Designing a Minibinder for a DUF2147 Protein

Our target is a DUF2147 domain-containing protein from Cytophagales, and our starting design is a helical minibinder of 94 residues. All structures and binding effects here are computed, not measured, and could be mistaken.

Target sequence: MKTLMLFLGLLLTSVSMNAQQSINGIWNTGQDNTTIEINSSTGKIHSSNNEKATIGKLIVKDLNKIDNAYKGKLYIIKKKRWVDVEFVPNGNSLTVTISKGWQSKTLMWNLVEKL

Starting binder: SDEEEDEEVKKDFEALFGKNALPSPAFYEAVFKAAKEIIENGTDVTQYSIDQLENLLYLRSDILEHYKDDPELRERAREALRLIRRELRRKRAQ

Predicted starting complex, target first:
């Protein structure tokens, strides 16, 4: 009984890891030559020409996959604000929608390296 | 104050979307759909996020203008905006 339940628990954790890899990678934002490494539920600055962008700074958090999108929070460095974000992958592009309530703005990031 | 709050809401919107950004038709439609639910159907304001409550306040003048020719609904719109401000302040205090 205990051995079977432990084995089933391990199987469930294995399955969940595949769902998180669809947008994992290094993405070019097109702003200040800034790239972001997305890994699982977070994203961190990988490289940038922005003097205020600290390599390794957390700027994407709380990512969850919902249908064909990933929803979470994005830090806008120049505005010093966390906003809602949705990432929709399409090949080597990532459609990035930032929003505050019902108002939104759409950007596109391009894949540099898949992880 | 209400005036300071309204200016802060305006500044936050402009910081993200630009000073001369016109609200998109989709934004206007979404805000008015919510405003009508609150004013006409009595929907509880607690279901809206801080950002959605700010969006409603951002269009407060447009909402009041919409009901200008119906005195009863105009008064309900004023009460709804008061409740929206109260709920915004309550959520910000959390």
């Amino acid at each position: 009984m205990k051995t079977l339940m432990l084995f089933l628990g391990l199987l469930l954790t294995s399955v969940s890891m595949n769902a998180q890899q669809s947008i994992n990678g290094i993405w070019n934002t097109g702003q200040d030559n800034t790239t972001i490494e997305i890994n699982s539920s977070t994203g961190k600055i990988h490289s940038s020409n922005n003097e205020k962008a600290t390599i390794g700074k957390l700027i994407v958090k709380d990512l969850n996959k919902i249908d064909n999108a990933y929803k979470g929070k994005l830090y806008i460095i120049k505005k010093k604000r966390w906003v809602d974000v949705e990432f929709v992958p399409n090949g080597n592009s990532l459609t990035v929608t930032i929003s505050k309530g019902w108002q939104s703005k759409t950007l596109m990031w391009n894949l540099v390296e898949k992880l | 104050s209400d005036e300071e709050e309204d200016e802060e809401v305006k500044k936050d919107f402009e910081a993200l979307f630009g000073k001369n950004a016109l609200p998109s038709p989709a934004f206007y439609e979404a805000v008015f759909k919510a405003a009508k639910e609150i004013i006409e159907n009595g929907t509880d304001v607690t279901q809206y996020s801080i950002d959605q409550l700010e969006n409603l306040l951002y269009l407060r003048s447009d909402i009041l203008e919409h009901y200008k020719d119906d005195p009863e609904l105009r008064e309900r719109a004023r009460e709804a905006l008061r409740l929206i401000r109260r709920e915004l302040r309550r959520k910000r205090a959390q």

The binder sits over a target loop bearing Trp102 and the strands beside it. Its first helix lies against target Val83, Lys100 and Gln103 through Lys105, while its second and third gather around Trp102. Acidic binder residues face target Arg81 and Lys100. Every edit is to the binder, and each variant is compared with the template, the best design so far.

We begin with p.Gln52Met/p.Glu54Asn in the third helix, where Gln52 rests against target Trp102 and Glu54 forms a salt bridge with target Lys100. Which binds more tightly, variant or template?

Result: The template, by a wide predicted margin. The variant finds no reliable placement. Asparagine cannot supply glutamate's charge, a plausible cost, though methionine may share the blame.

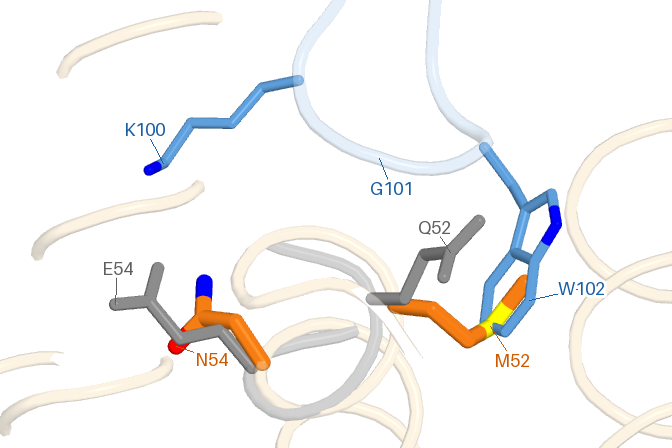
The p.Gln52Met/p.Glu54Asn variant is overlaid on the template's pose near target Lys100 and Trp102, with old side chains gray, new ones orange and target residues blue. The close-ups each come from a single predicted structure, whose polar contacts are dashed; only those that persist from model to model count as bonds in the text.

Suppose we swap in p.Phe13Leu/p.Phe17Leu in the first helix. Phe13 touches target Gln103, and Phe17 lies across Lys100, Gln103, Ser104 and Lys105. Would that be an upgrade?

Result: No, a steep predicted downgrade, with no trustworthy pose. Leucine is hydrophobic too, but perhaps cannot cover a strand as a broad, flat ring does.

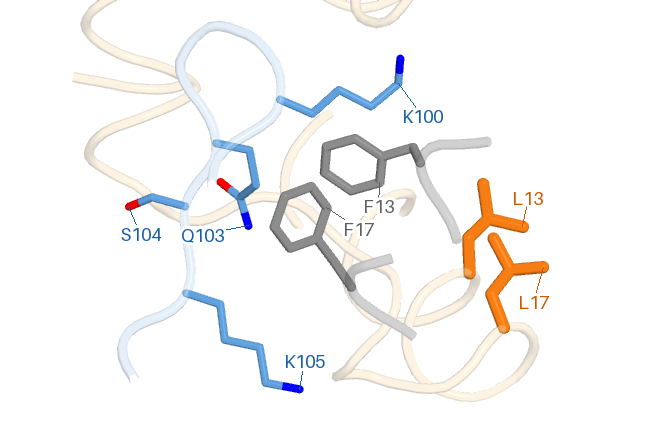
Here p.Phe13Leu/p.Phe17Leu is laid over the template's pose beside target Lys100 and Gln103 through Lys105.

Take p.Phe13Tyr/p.Val31Lys. Phe13 meets target Gln103, and Val31, in the second helix, meets Trp102. Does this favor or disfavor binding?

Result: Neither, in the prediction, so the template stays. Tyr13 keeps the packing and adds a hydrogen bond to Gln103, while Lys31 only grazes Trp102. A gain may offset a loss, or both may matter little.

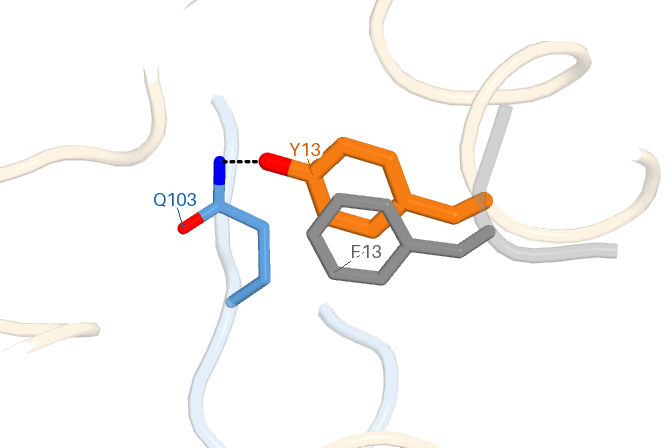
The p.Phe13Tyr edit appears with target Gln103.

Now consider p.Phe17Gln/p.Ala30Gln. Phe17 covers target Lys100 and Gln103 through Lys105, and Ala30, in the second helix, touches Trp102. Does this reduce affinity?

Result: Yes, predicted affinity falls sharply, and the placement is uncertain. Losing the ring could weaken packing, and a longer side chain at 30 could crowd the tryptophan.

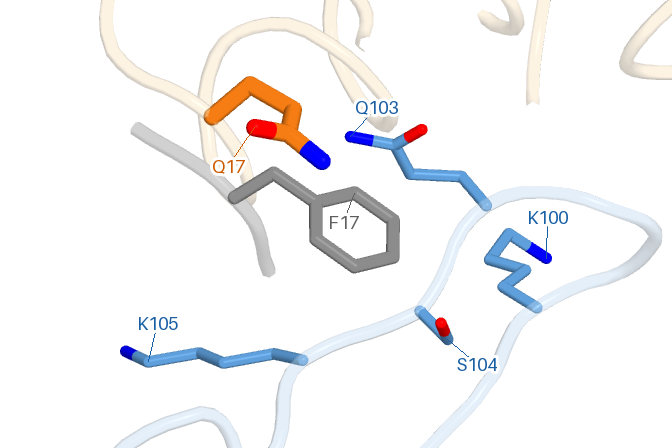
The p.Phe17Gln edit is overlaid on the template's pose by target Lys100 and Gln103 through Lys105.

In p.Glu54Ser/p.Asn55Leu, we replace Lys100's salt-bridge partner along with Asn55, which touches target Trp102 and hydrogen-bonds to its backbone. What is the verdict?

Result: Unfavorable, with much weaker predicted binding and no dependable pose. Serine has no charge and leucine's side chain cannot hydrogen-bond, so either could loosen the hold on this loop.

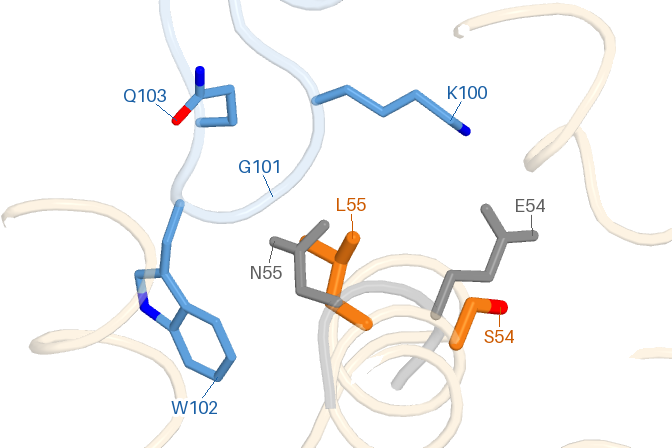
Here p.Glu54Ser/p.Asn55Leu is superimposed on the template's pose near target Lys100 through Gln103.

Next comes p.Ala15Gln/p.Gln52Met. Ala15, in the first helix, makes a backbone hydrogen bond to target Lys79, and Gln52 lies against Trp102. What is the net effect?

Result: A large predicted loss, with the docking unresolved. Met52 has now appeared in two such variants, which casts suspicion on it, although it never comes alone.

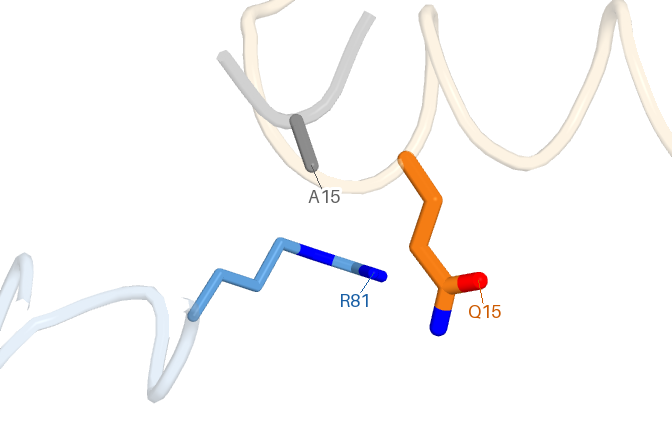
The p.Ala15Gln edit is laid onto the template's pose, with target Arg81 drawn.

Compare p.Phe17Thr/p.Asn55Trp with the template, where Phe17 spans target Lys100 and Gln103 through Lys105, and Asn55 bonds to the Trp102 backbone. Which binds more tightly?

Result: The template is predicted to, by far. The variant has no convincing pose. Threonine probably covers too little strand, and tryptophan may be too bulky for a site suited to a small polar group.

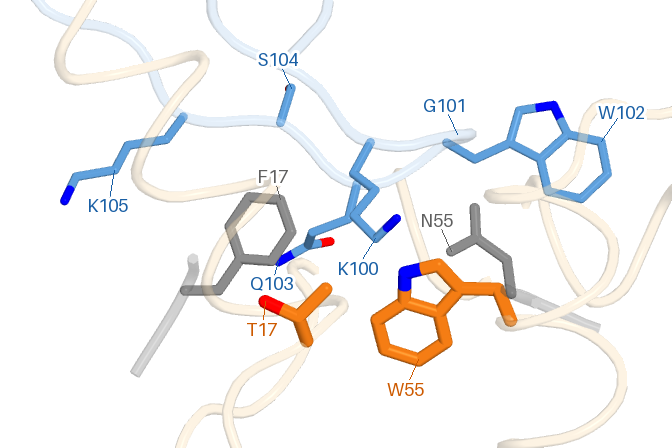
The p.Phe17Thr/p.Asn55Trp pair is overlaid on the template's pose along target Lys100 through Lys105.

Suppose we try p.Asp12Phe/p.Gln52Thr. Asp12, in the first helix, forms a salt bridge with target Arg81, and Gln52 touches Trp102. Is this an upgrade?

Result: No, a major predicted downgrade, without a credible placement. Phenylalanine cannot balance arginine's charge, and short, branched threonine may fit the tryptophan poorly.

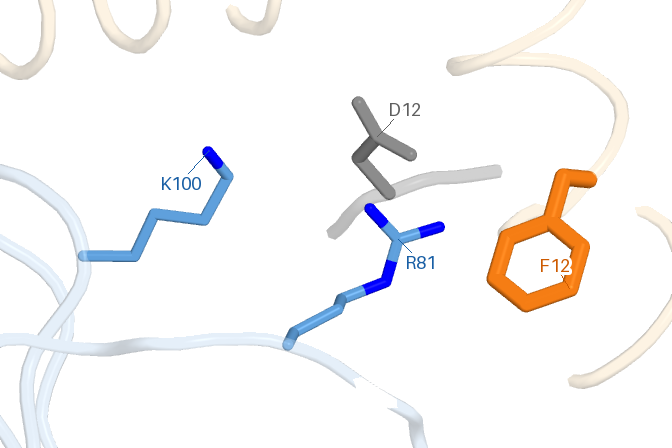
Here p.Asp12Phe is set onto the template's pose near target Arg81 and Lys100.

Consider p.Ala30Gly/p.Asn55Asp. Both old residues touch target Trp102, and Asn55 also bonds to its backbone. Does this favor or disfavor binding?

Result: It favors predicted binding, and both edits enter the template. Asp55 preserves the packing and hydrogen bond and adds a salt bridge to target Lys100. Gly30 hardly reaches Trp102, and binder Leu56 loses contact with it. Meanwhile, binder Leu22 and Ser24 gain backbone hydrogen bonds to target Gln103, and Ala15 settles against Lys79. Added charge may suit this basic patch, and glycine may let the loop seat differently, but we cannot divide the credit.

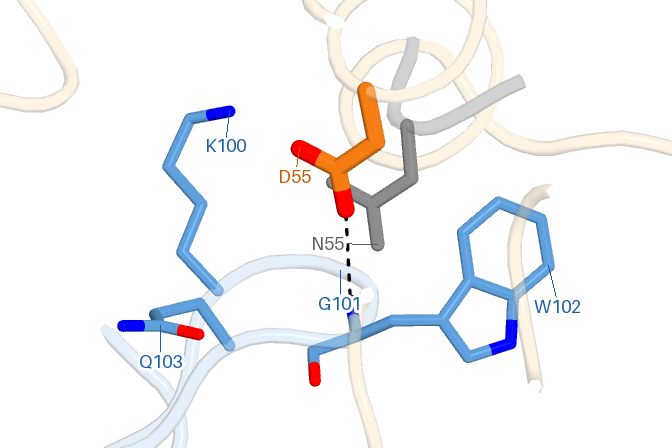
The p.Asn55Asp edit appears beside target Lys100 through Gln103.

Now take p.Asp51Gln/p.Glu54Asp in the third helix. In this template, Asp51 pairs with target Arg81 and Lys100, and Glu54 with Lys100. Does this reduce affinity?

Result: Yes, greatly, according to the prediction, and no firm pose emerges. One edit removes a charge and the other shortens a charge's reach, so both could disturb the pairing.

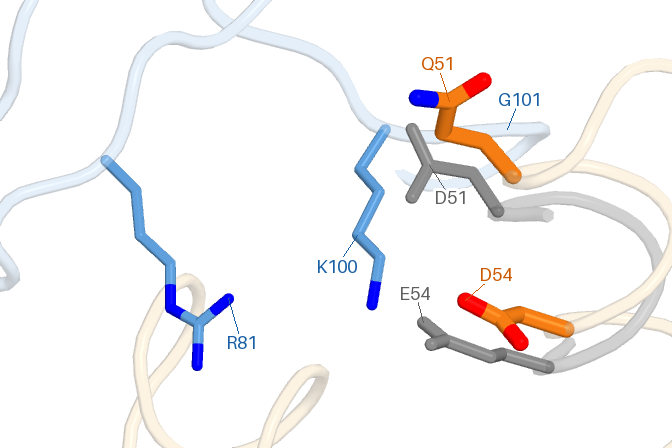
The p.Asp51Gln/p.Glu54Asp pair is shown with target Arg81, Lys100 and Gly101.

With p.Asp12Ala/p.Phe27Trp, we change Asp12, now paired with target Lys79 and Arg81, and Phe27, which presses on Trp102 and Gln103 from the second helix. What is the verdict?

Result: Unfavorable, with far weaker predicted binding and an unsettled placement. Alanine gives up the salt bridges, and the larger ring may not fit beside the target loop.

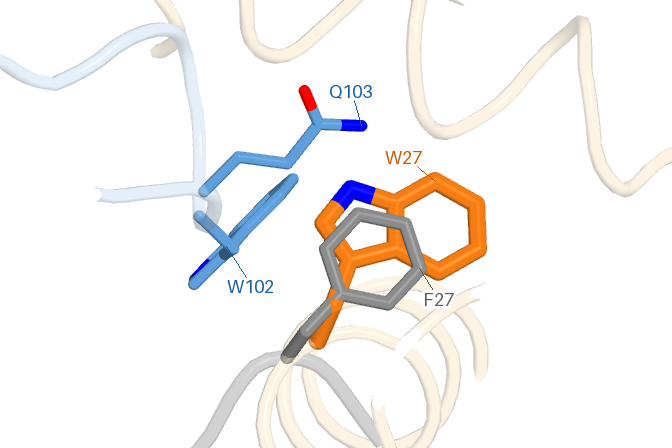
The p.Phe27Trp edit is drawn against target Trp102 and Gln103.

Consider p.Phe27Met/p.Tyr28Leu. Phe27 touches target Trp102 and Gln103, while its neighbor Tyr28 has no lasting target contact. What is the net effect?

Result: Essentially none is predicted, and we keep the template. Met27 reaches the same residues, and Leu28 likewise makes no steady contact. Position 27 apparently can manage with a flexible hydrophobic chain in place of a ring.

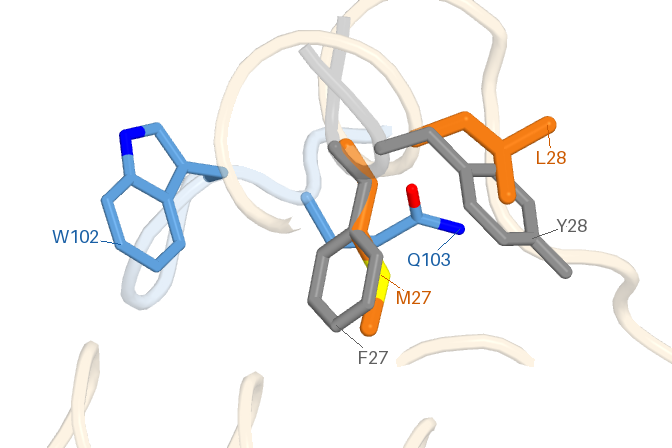
Here p.Phe27Met/p.Tyr28Leu appears with target Trp102 and Gln103.

Compare p.Asp51Asn/p.Glu54Ala with the template, where both acids pair with target Lys100 and Asp51 also pairs with Arg81. Which binds more tightly?

Result: The template, by a large predicted margin. Asn51 still leans on Lys100 but forms no salt bridge, Ala54 has no steady contact, and binder Asp55 loses its bridge too. Since asparagine closely matches aspartate in shape, lost charge at these positions is the likely explanation.

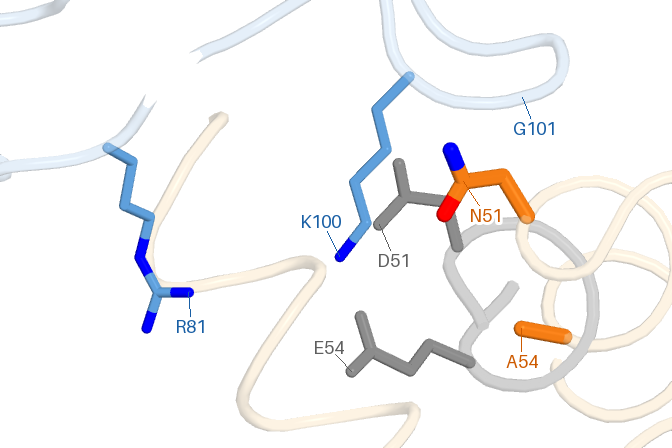
The p.Asp51Asn/p.Glu54Ala pair is shown near target Arg81, Lys100 and Gly101.

Suppose we introduce p.Leu16Val/p.Asp69Asn. Leu16, in the first helix, sits against target Val83 and Lys100, while Asp69 lies in a loop with no regular target contact. Would that be an upgrade?

Result: Yes, a predicted upgrade, and both edits are carried forward. Val16 keeps leucine's partners and adds target Ile76, so the compact side chain may nest better in this hydrophobic patch. Asn69 makes no steady contact, though an indirect contribution remains possible. Notice that the gain comes even as binder Asp55 loses its salt bridge to Lys100.

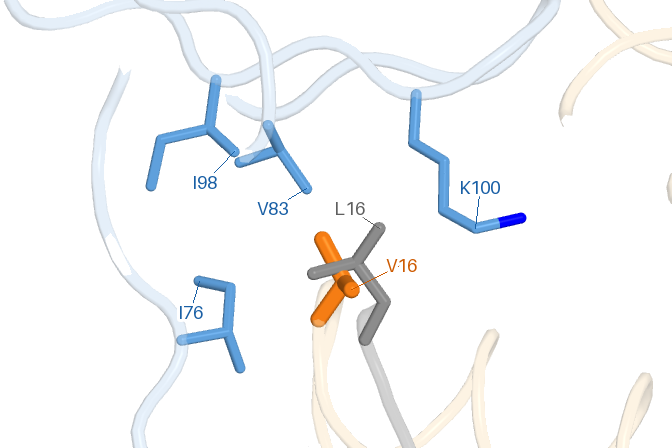
The p.Leu16Val edit appears among target Ile76, Val83, Ile98 and Lys100.

Take p.Glu8Asn/p.Ala34Leu. Glu8, in the first helix, only brushes target Lys79, and Ala34, in the second, touches Trp102. Does this favor or disfavor binding?

Result: It strongly disfavors predicted binding. Asn8 drops out of contact. Leu34 still touches Trp102, but binder Gln52 no longer does, and Val16 and Phe17 lose target Lys100 and Lys105, respectively. Binder Ser24 gains a hydrogen bond to the Trp102 backbone and Asp55 regains its bridge, evidently without compensating. Leucine's bulk may displace the tryptophan, though the lost charge at 8 could also matter.

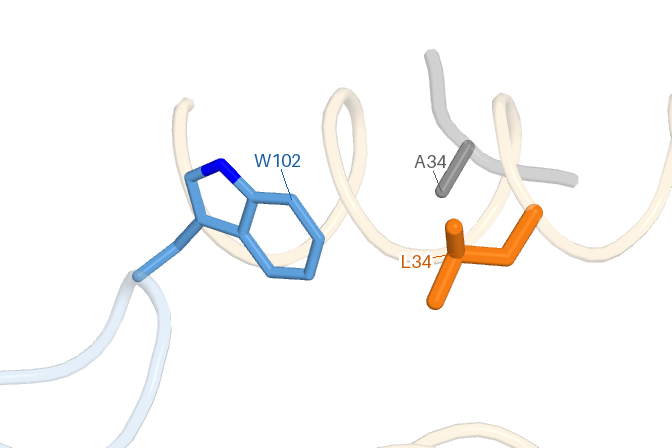
The p.Ala34Leu edit is drawn beside target Trp102.

Now consider p.Phe13Gln/p.Asp51Glu. Phe13 rests on target Gln103, and Asp51 bridges to Arg81 and Lys100. Does this reduce affinity?

Result: Yes, the predicted drop is large. Glu51 touches Lys100 but makes no salt bridge. Gln13 still meets Gln103 and hydrogen-bonds to Lys100, while binder Asp12 picks up Lys100 and Phe17 reaches target Ser99. However, binder Leu22 and Ser24 lose hydrogen bonds to Gln103, and Glu54 loses a bridge to Arg81. The acid's length at 51 may matter as well as its charge, and the missing ring may contribute.

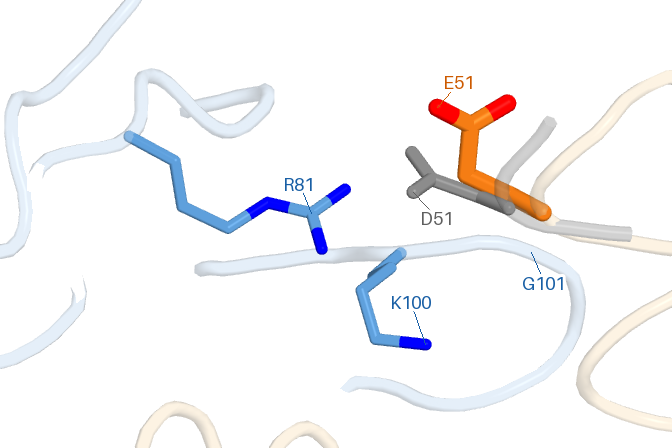
The p.Asp51Glu edit appears with target Arg81, Lys100 and Gly101.

In p.Phe13Leu/p.Gln52Asn, we shrink Phe13, which touches target Gln103, and Gln52, which touches Trp102. What is the verdict?

Result: Unfavorable, with much weaker predicted binding. Both replacements keep their partners, binder Phe17 gains target Ile98 and Ser99, and Glu54 loses its bridge to Arg81. These contacts do not readily explain so large a drop.

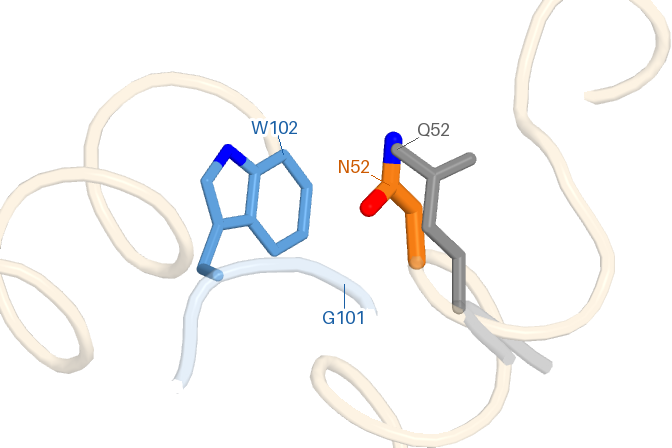
The p.Gln52Asn edit is shown near target Gly101 and Trp102.

The best design overall is therefore p.Leu16Val/p.Ala30Gly/p.Asn55Asp/p.Asp69Asn. It is predicted to bind far better than the start, with a confidently modelled interface.

Final binder: SDEEEDEEVKKDFEAVFGKNALPSPAFYEGVFKAAKEIIENGTDVTQYSIDQLEDLLYLRSDILEHYKNDPELRERAREALRLIRRELRRKRAQ

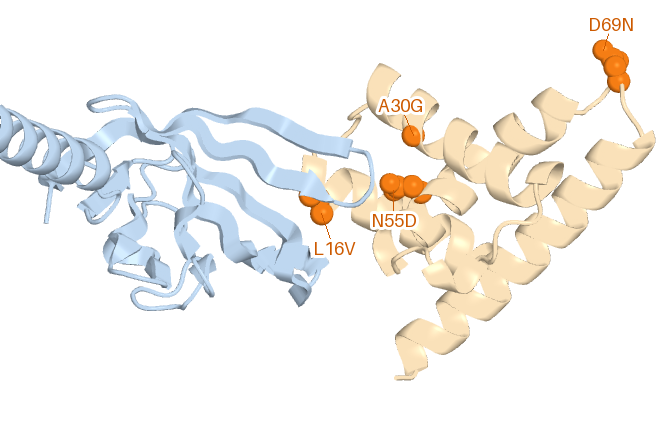
The whole final complex shows the target in pale blue, the binder in pale orange and side chains that differ from the start as orange spheres.

So what does this target want? Edits always came in pairs, so lessons about single positions are inferences. The predictions favor a close-fitting pocket for target Trp102, lined by binder Phe27, Val31, Ala34, Tyr48, Gln52 and Asp55. They favor small residues at 30 and 34, phenylalanine or methionine at 27, and keeping glutamine at 52. At 55 they favor a short polar side chain that bonds to the Trp102 backbone, with aspartate in the best design.

Along the target strands, they favor an aromatic ring at binder position 13, phenylalanine at 17 and compact valine at 16, with the binder loop at Leu22 and Ser24 hydrogen-bonding to target Gln103. Opposite target Lys79, Arg81 and Lys100, they favor the acidic set of Asp12, Asp51 and Glu54. What they discourage is neutralizing those acids or altering their reach, giving up the rings at 13 and 17, and crowding the tryptophan with bulkier side chains.